Interviewer: A phenylalanine sits beside a tyrosine in a loop of our target, a Mucilaginibacter transcriptional regulator with an XRE-family HTH domain. The binder is a nanobody, numbered sequentially along its chain.

Target: MYSDKITGANIKNARLYRNYSQDYLAGKLNISQNAYSKLELGYIRVKLETLLVIAEVLEVPLSNLIEPPAIHPDVASISKIDIVPKILEIICSSTGMGFAAVARVTEDKWIACSVCDKIGFGLEAGSELNLVTTICNEIRQSSEAVIIDDVSQDKFYAQHPTPALYGFQSYISVPILRQDGSFFGTLCAIDPKPAKVNNPETIELFTSFAELISFHLGGIEKDASKLKIA

Starting binder: QVQLVESGGGLVQAGGSLRLSCAASGFTFSTAWMYWYRQAPGKEREWVAAINSGDGATRYADSVKGRFTISRDNAKNTVYLQMNSLKPEDTAVYYCNVLGLDSDRILYDYWGQGTQVTVSA

Co-folded model of the target and the binder:
């Protein structure tokens, strides 16, 4: 079903996936950034000709822009854990960071499962980031948390492309492991300003919440497995 | 034109060692983040190791930590992967990768053609 809101959100998600600014897209369309922003918000009807240009620039089929996205099973599973939104709010308030998320991270995808966004980063549940641009890609393979109080002072990440792509100076991300030890994804937070997160209290908060999410996820996945066996 | 050319793969018995090299050209090597990935037949590509452009700090996948060492030689525009205590599960095509931003802040990533590593039991 076509909808200006659905189409605007799909365009926004595809743009974020490519790491393009609104100004970049506006330039490709020969319109102002303000006009482009209204397009993403669903405030104006997008002509077919314009949709085709957007699809070409974003390198996606037109159907990806106009159809409602399918809900990923892991997004659905995390949505059934009622405490996750509360966990993300607690993370934001306790750290002073303006964005927190639970993400599913596979060998080829990074998918937001739940988001607390107070800084206008723009991700929603179901949104994807390009896996290779994420620090979570490394965490999936290393099984080690990444904790950065201030990117400009960090010996390893100061010149990494990811903080510049996403506009953050503080970052914390811890693995969420299933109860059998397999990797599910990450519990993460970012902010455009430095934050004091590299301390035992904050690290313990994140690891404890990741374990709590893992426990609840295990129950939901076990119930889903019983239904699938039939 | 960016080129990454891997070499040094081959057949080795379990417990053995190999050193892979990746010769780079067509970009400013000294400021680039360099990676090794691998892909076994029928599996998705997986990240193995990274080395930053600054002080040469490194990170590793858990499966290879303590056994593999990534390094770089900026004078030769070359990144290396020293692989020790090899296991049959390390059998894969190994790819060199560069990740960075161009002057317009557009992400680029480039890949080599890969070099085969086969570890026999």
């Amino acid at each position: 079903m076509y909808s200006d809101k659905i189409t605007g959100a799909n365009i926004k998600n595809a743009r974020l996936y490519r790491n393009y600014s609104q100004d970049y897209l506006a330039g490709k369309l020969n319109i102002s950034q303000n006009a482009y922003s209204k397009l993403e918000l669903g405030y104006i009807r997008v002509k077919l000709e314009t949709l085709l240009v957007i699809a070409e620039v974003l390198e996606v089929p037109l159907s990806n822009l106009i159809e409602p996205p399918a809900i990923h099973p892991d997004v659905a599973s995390i949505s059934k854990i009622d405490i996750v939104p509360k966990i993300l709010e607690i993370i934001c308030s306790s750290t002073g960071m303006g964005f927190a998320a639970v993400a599913r991270v596979t060998e080829d995808k990074w998918i937001a499962c739940s988001v607390c966004d107070k800084i206008g980063f723009g991700l929603e549940a179901g949104s994807e980031l390009n896996l290779v641009t994420t620090i979570c890609n490394e965490i999936r393979q290393s099984s080690e948390a990444v904790i950065i109080d201030d990117v400009s002072q960090d010996k390893f990440y100061a010149q990494h492309p990811t903080p510049a792509l996403y506009g953050f100076q503080s970052y914390i991300s811890v693995p969420i492991l299933r109860q059998d030890g397999s990797f599910f994804g990450t519990l993460c937070a970012i902010d455009p300003k430095p934050a004091k997160v590299n301390n035992p209290e904050t690290i313990e908060l994140f690891t404890s919440f990741a374990e709590l999410i893992s426990f609840h996820l295990g129950g939901i996945e076990k119930d889903a497995s019983k239904l699938k066996i039939a | 034109q960016v080129q990454l050319v891997e070499s040094g793969g081959g057949l080795v018995q379990a417990g053995g060692s190999l050193r892979l090299s990746c010769a780079a050209s067509g970009f400013t090597f000294s400021t680039a983040w360099m990676y090794w990935y691998r892909q076994a037949p029928g599996k998705e590509r997986e990240w193995v190791a990274a080395i930053n452009s600054g002080d040469g700090a490194t990170r590793y996948a858990d499966s290879v930590k303590g056994r593999f060492t990534i390094s770089r030689d900026n004078a030769k525009n070359t990144v290396y992967l020293q692989m020790n205590s090899l296991k049959p599960e390390d059998t894969a095509v190994y790819y060199c990768n560069v990740l960075g931003l161009d002057s317009d802040r557009i992400l680029y990533d480039y890949w080599g053609q890969g070099t085969q590593v086969t570890v026999s039991a």

What kind of evidence do we have?

Designer: All structures and outcomes here are computed predictions, untested by experiment. The starting binder has no reliable placement on the target.

Interviewer: True or false: T58K, in CDR2, would boost affinity.

Designer: False; predicted affinity stays about level. Neither threonine nor lysine gives a settled pose, so we keep the starting sequence.

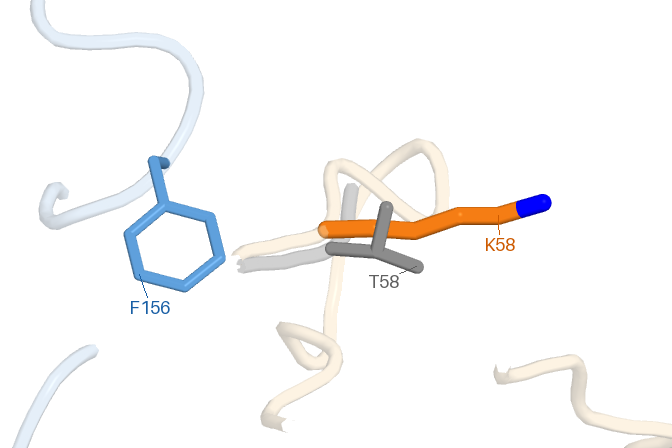
T58K near target Phe156, with the old side chain gray, the new one orange and target residues blue. In every panel, a dashed line is a polar contact in that particular model; the discussion ignores those that don't recur across predictions.

Interviewer: Explain what L101P, in CDR3, does to binding.

Designer: It impairs predicted binding, and we drop it. Proline restricts the backbone, but with both poses uncertain, contacts cannot explain the loss.

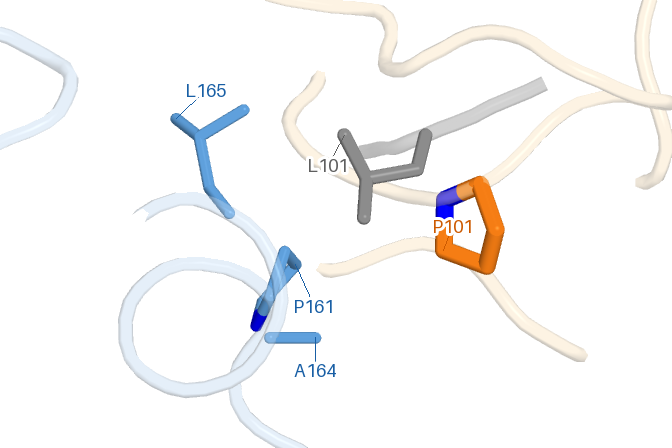
L101P with target Pro161, Ala164 and Leu165.

Interviewer: Could you tell me whether R105M, also in CDR3, improves affinity?

Designer: Yes, modelled affinity improves, and this becomes the working design. A credible pose appears, with the methionine brushing target Asn19 and Ala164. That contact is slight, so removing arginine's charge may matter more.

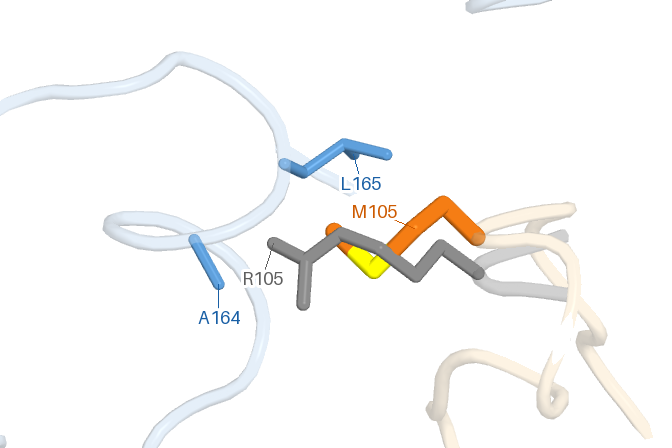
R105M with target Ala164 and Leu165.

Interviewer: What happens when CDR3 carries L107G?

Designer: Predicted binding deteriorates sharply. Binder Leu107 rests against target Thr133, and with glycine the pose becomes unreliable. Lost packing and a floppier loop are both plausible causes. Leucine stays.

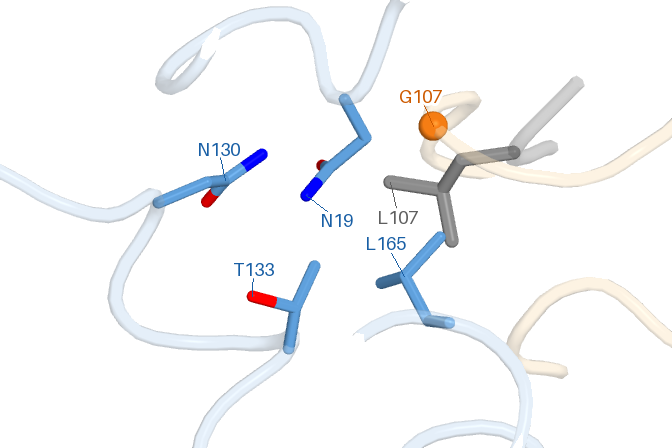
L107G laid onto the earlier pose, with target Asn19, Asn130, Thr133 and Leu165.

Interviewer: Would D109Y, further along CDR3, make binding worse or better?

Designer: Much worse, by prediction. The aspartate only grazes target Val132, yet with tyrosine there is no dependable pose. The ring may be hard to accommodate, and we keep aspartate.

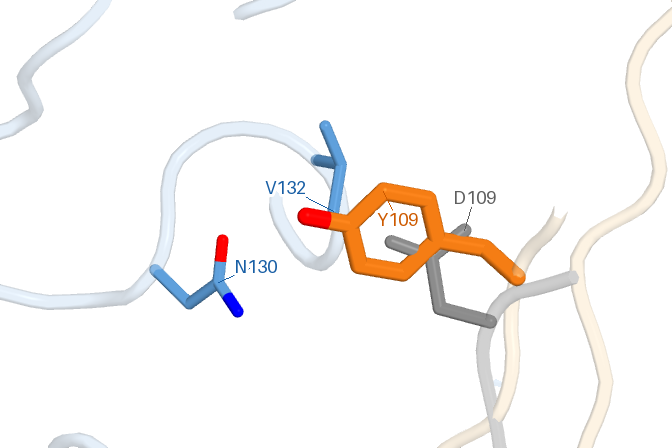
D109Y with target Asn130 and Val132.

Interviewer: Briefly: G54R in CDR2 and binding?

Designer: It impairs computed binding, so glycine stays. Binder Gly54 lightly touches target Gln159, and arginine unsettles the pose, perhaps by crowding that loop.

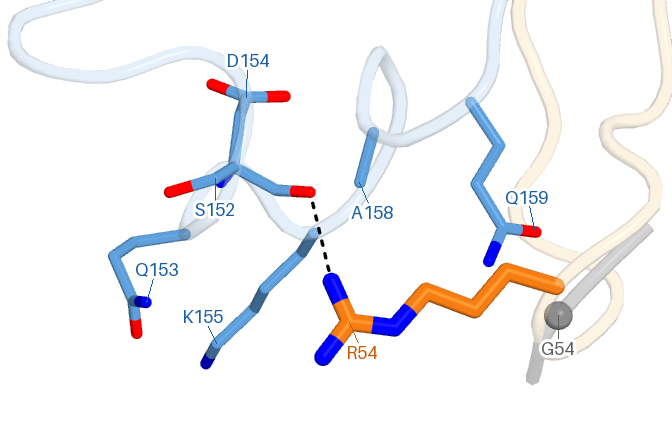
G54R beside the target stretch from Ser152 to Gln159.

Interviewer: True or false: R59H, in CDR2, would raise affinity.

Designer: False; predicted affinity falls steeply. Binder Arg59 forms a salt bridge with target Glu138, hydrogen-bonds to target Ser142 and Tyr157, and lies against target Phe156. Histidine, shorter and mostly neutral, probably cannot span those partners, and no clear pose survives. Arginine remains.

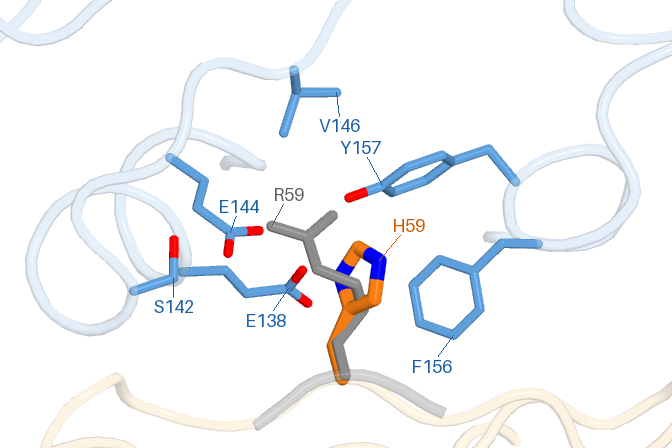
R59H with target residues including Glu138, Ser142, Phe156 and Tyr157.

Interviewer: Explain what W33Y/N52D, in CDR1 and CDR2, does.

Designer: It enhances predicted binding, and both edits enter the working design. Binder Trp33 lies against target Phe156, Tyr157 and Gln159 through Pro161. Tyrosine keeps the packing with Phe156, Gln159 and His160, and adds hydrogen bonds to the backbone of Phe156 and His160.

Binder Asn52 hydrogen-bonds to the backbone of target Lys155 and Phe156, whereas aspartate simply rests against Phe156. Binder Ser53 also loses its bond to target Gln159. Tyrosine's hydroxyl seems suited to this loop's backbone, but neither edit can take the credit alone.

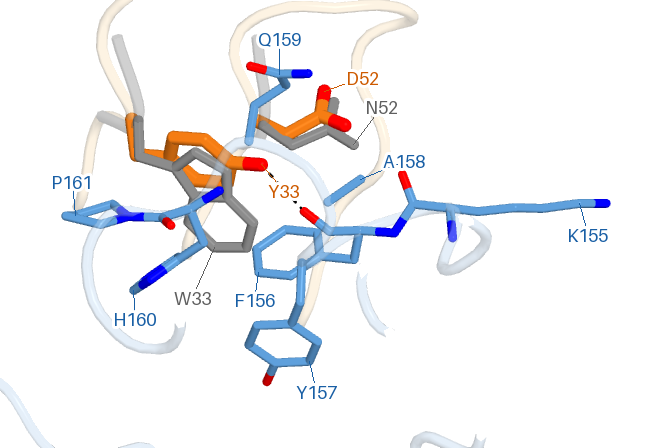
W33Y/N52D with the target stretch from Lys155 to Pro161.

Interviewer: Does T31S/D109Y, in CDR1 and CDR3, improve affinity?

Designer: No, predicted affinity drops, and neither is kept. Binder position 31 makes no lasting contact either way, while the tyrosine now packs against target Val132. In the framework, binder Glu44 gains a salt bridge to target Arg140, but binder Glu46 and Trp47 lose their packing with target Gln141 and Glu138, respectively. The binder may be shifting.

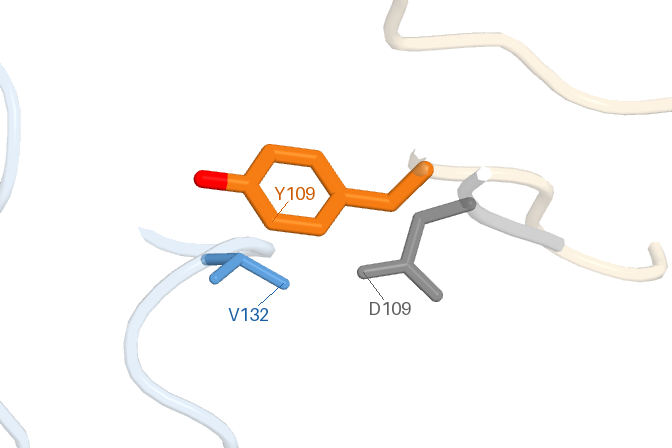
D109Y with target Val132.

Interviewer: What happens with S103E/D109Y, both in CDR3?

Designer: Modelled binding deteriorates, so the working design stands. Neither serine nor glutamate at binder position 103 engages the target consistently, and the tyrosine again meets target Val132. All three variants carrying D109Y lose ground, suggesting that this extra packing does not repay replacing the aspartate.

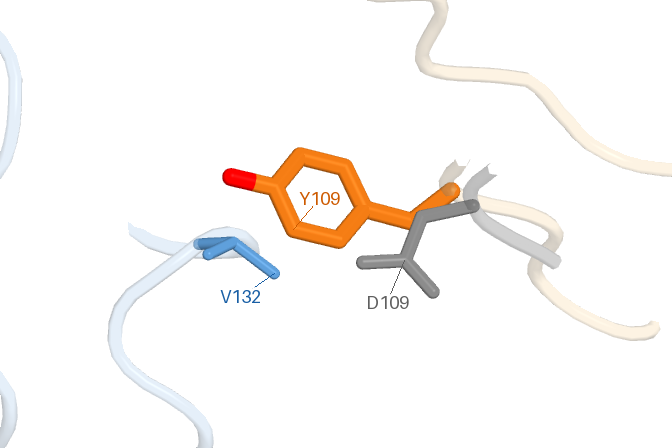
D109Y with target Val132.

Interviewer: Would D55G, in CDR2, make binding worse or better?

Designer: Far better, in the prediction, and we carry it forward. The aspartate only skims target Lys155, and glycine has no steady contact. Elsewhere, binder Leu99 gains packing with target Thr133, while binder Glu46 loses it with target Gln141. These contacts hardly explain so large a gain; glycine may let CDR2 turn more comfortably.

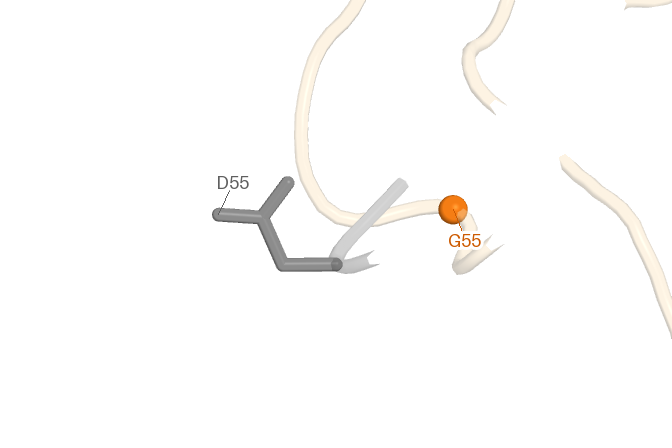
D55G, with the old binder laid onto the new pose and no target residue near enough to draw.

Interviewer: Briefly: D52L in CDR2 and binding?

Designer: It severely impairs predicted binding, so aspartate stays. Binder Asp52 sits against target Phe156, and leucine might seem a natural partner for that ring, yet the pose becomes uncertain. The position may need a polar side chain.

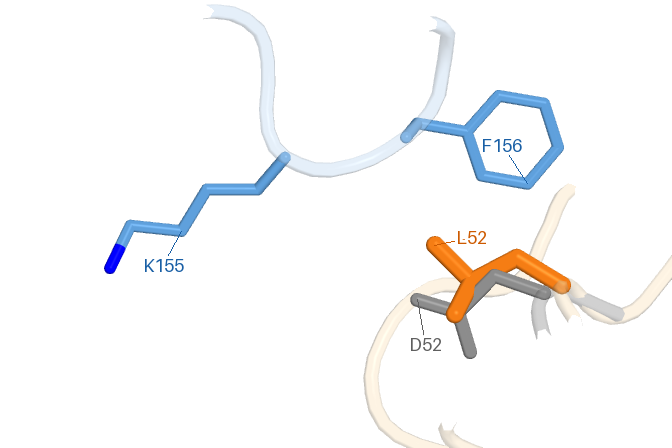
D52L with target Lys155 and Phe156.

Interviewer: True or false: Y33S/I51F, in CDR1 and CDR2, would boost affinity.

Designer: False; computed affinity plunges, and both are discarded. Binder Tyr33 packs against target Phe156, Gln159 and His160 and bonds to the backbone of each, while binder Ile51 just brushes target Phe156. The variant has no trustworthy pose. Serine probably cannot reach as tyrosine does, though the bulky phenylalanine could share the blame.

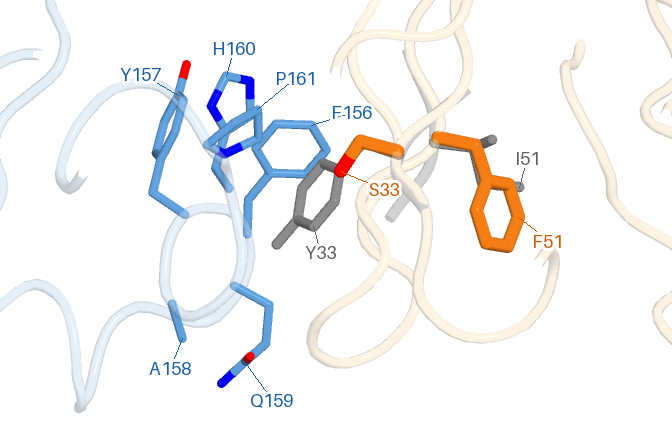
Y33S/I51F laid onto the earlier pose, with target Phe156 through Pro161.

Interviewer: Explain what D52E/L99W, in CDR2 and CDR3, does.

Designer: It enhances predicted binding, and both edits are kept. Glutamate preserves the contact with target Phe156. Binder Leu99 packs only against target Thr133, whereas tryptophan also reaches target His160, Pro161, Thr162 and Leu165, and hydrogen-bonds to the backbone of target Val132. Binder Glu46 regains target Gln141, while binder Leu107 loses target Leu165. The broad indole plausibly fills space that leucine leaves open, but its effect is not separated from glutamate's.

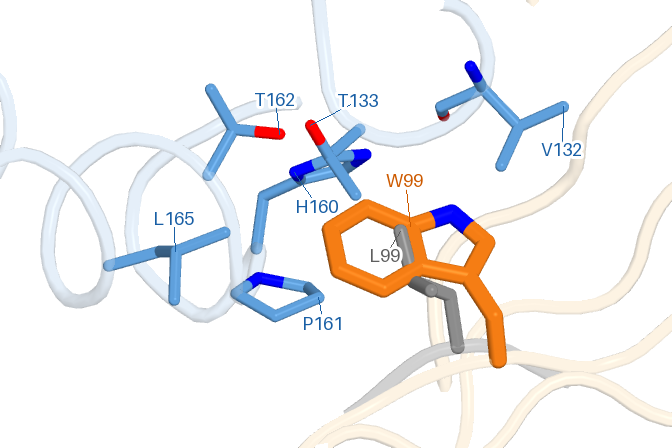
L99W with target Val132, Thr133, His160, Pro161, Thr162 and Leu165.

Interviewer: Which design is best overall?

Designer: That one, carrying W33Y/N52E/D55G/L99W/R105M. It has a confidently modelled interface and is predicted to bind far better than the start.

Final binder: QVQLVESGGGLVQAGGSLRLSCAASGFTFSTAYMYWYRQAPGKEREWVAAIESGGGATRYADSVKGRFTISRDNAKNTVYLQMNSLKPEDTAVYYCNVWGLDSDMILYDYWGQGTQVTVSA

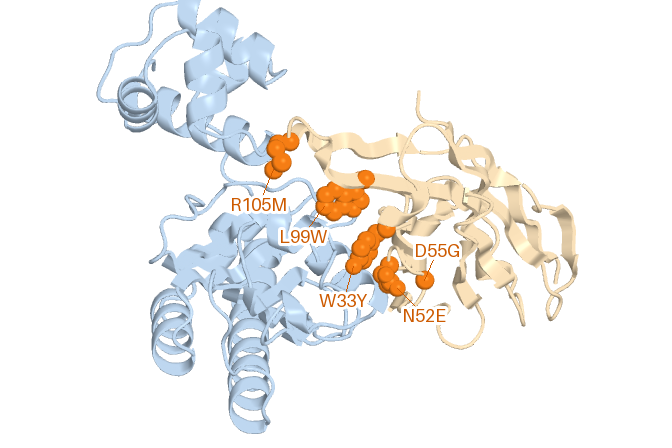
The whole final complex, with the target pale blue, the binder pale orange and side chains that differ from the start as orange spheres.

Interviewer: So what does this target want from a binder?

Designer: The predictions favor surrounding target Phe156, here with binder Tyr33, Ala50, Glu52, Ala57 and Arg59. Binder position 33 suits an aromatic ring that also hydrogen-bonds to the loop's backbone, 52 a polar or acidic side chain, and 59 a long positive one reaching target Glu138. At binder 99 they favor a large aromatic between target Thr133 and Leu165, at 55 glycine, and at 105 methionine over arginine.

The framework contributes too: binder Tyr37 hydrogen-bonds to target Asn137, binder Trp47 packs against target Glu138 and Gln141, and binder Lys65 pairs with target Glu144.

On the binder, the predictions argue against leucine at 52, arginine at 54, histidine at 59, proline at 101, glycine at 107, tyrosine at 109, and serine at 33 combined with phenylalanine at 51.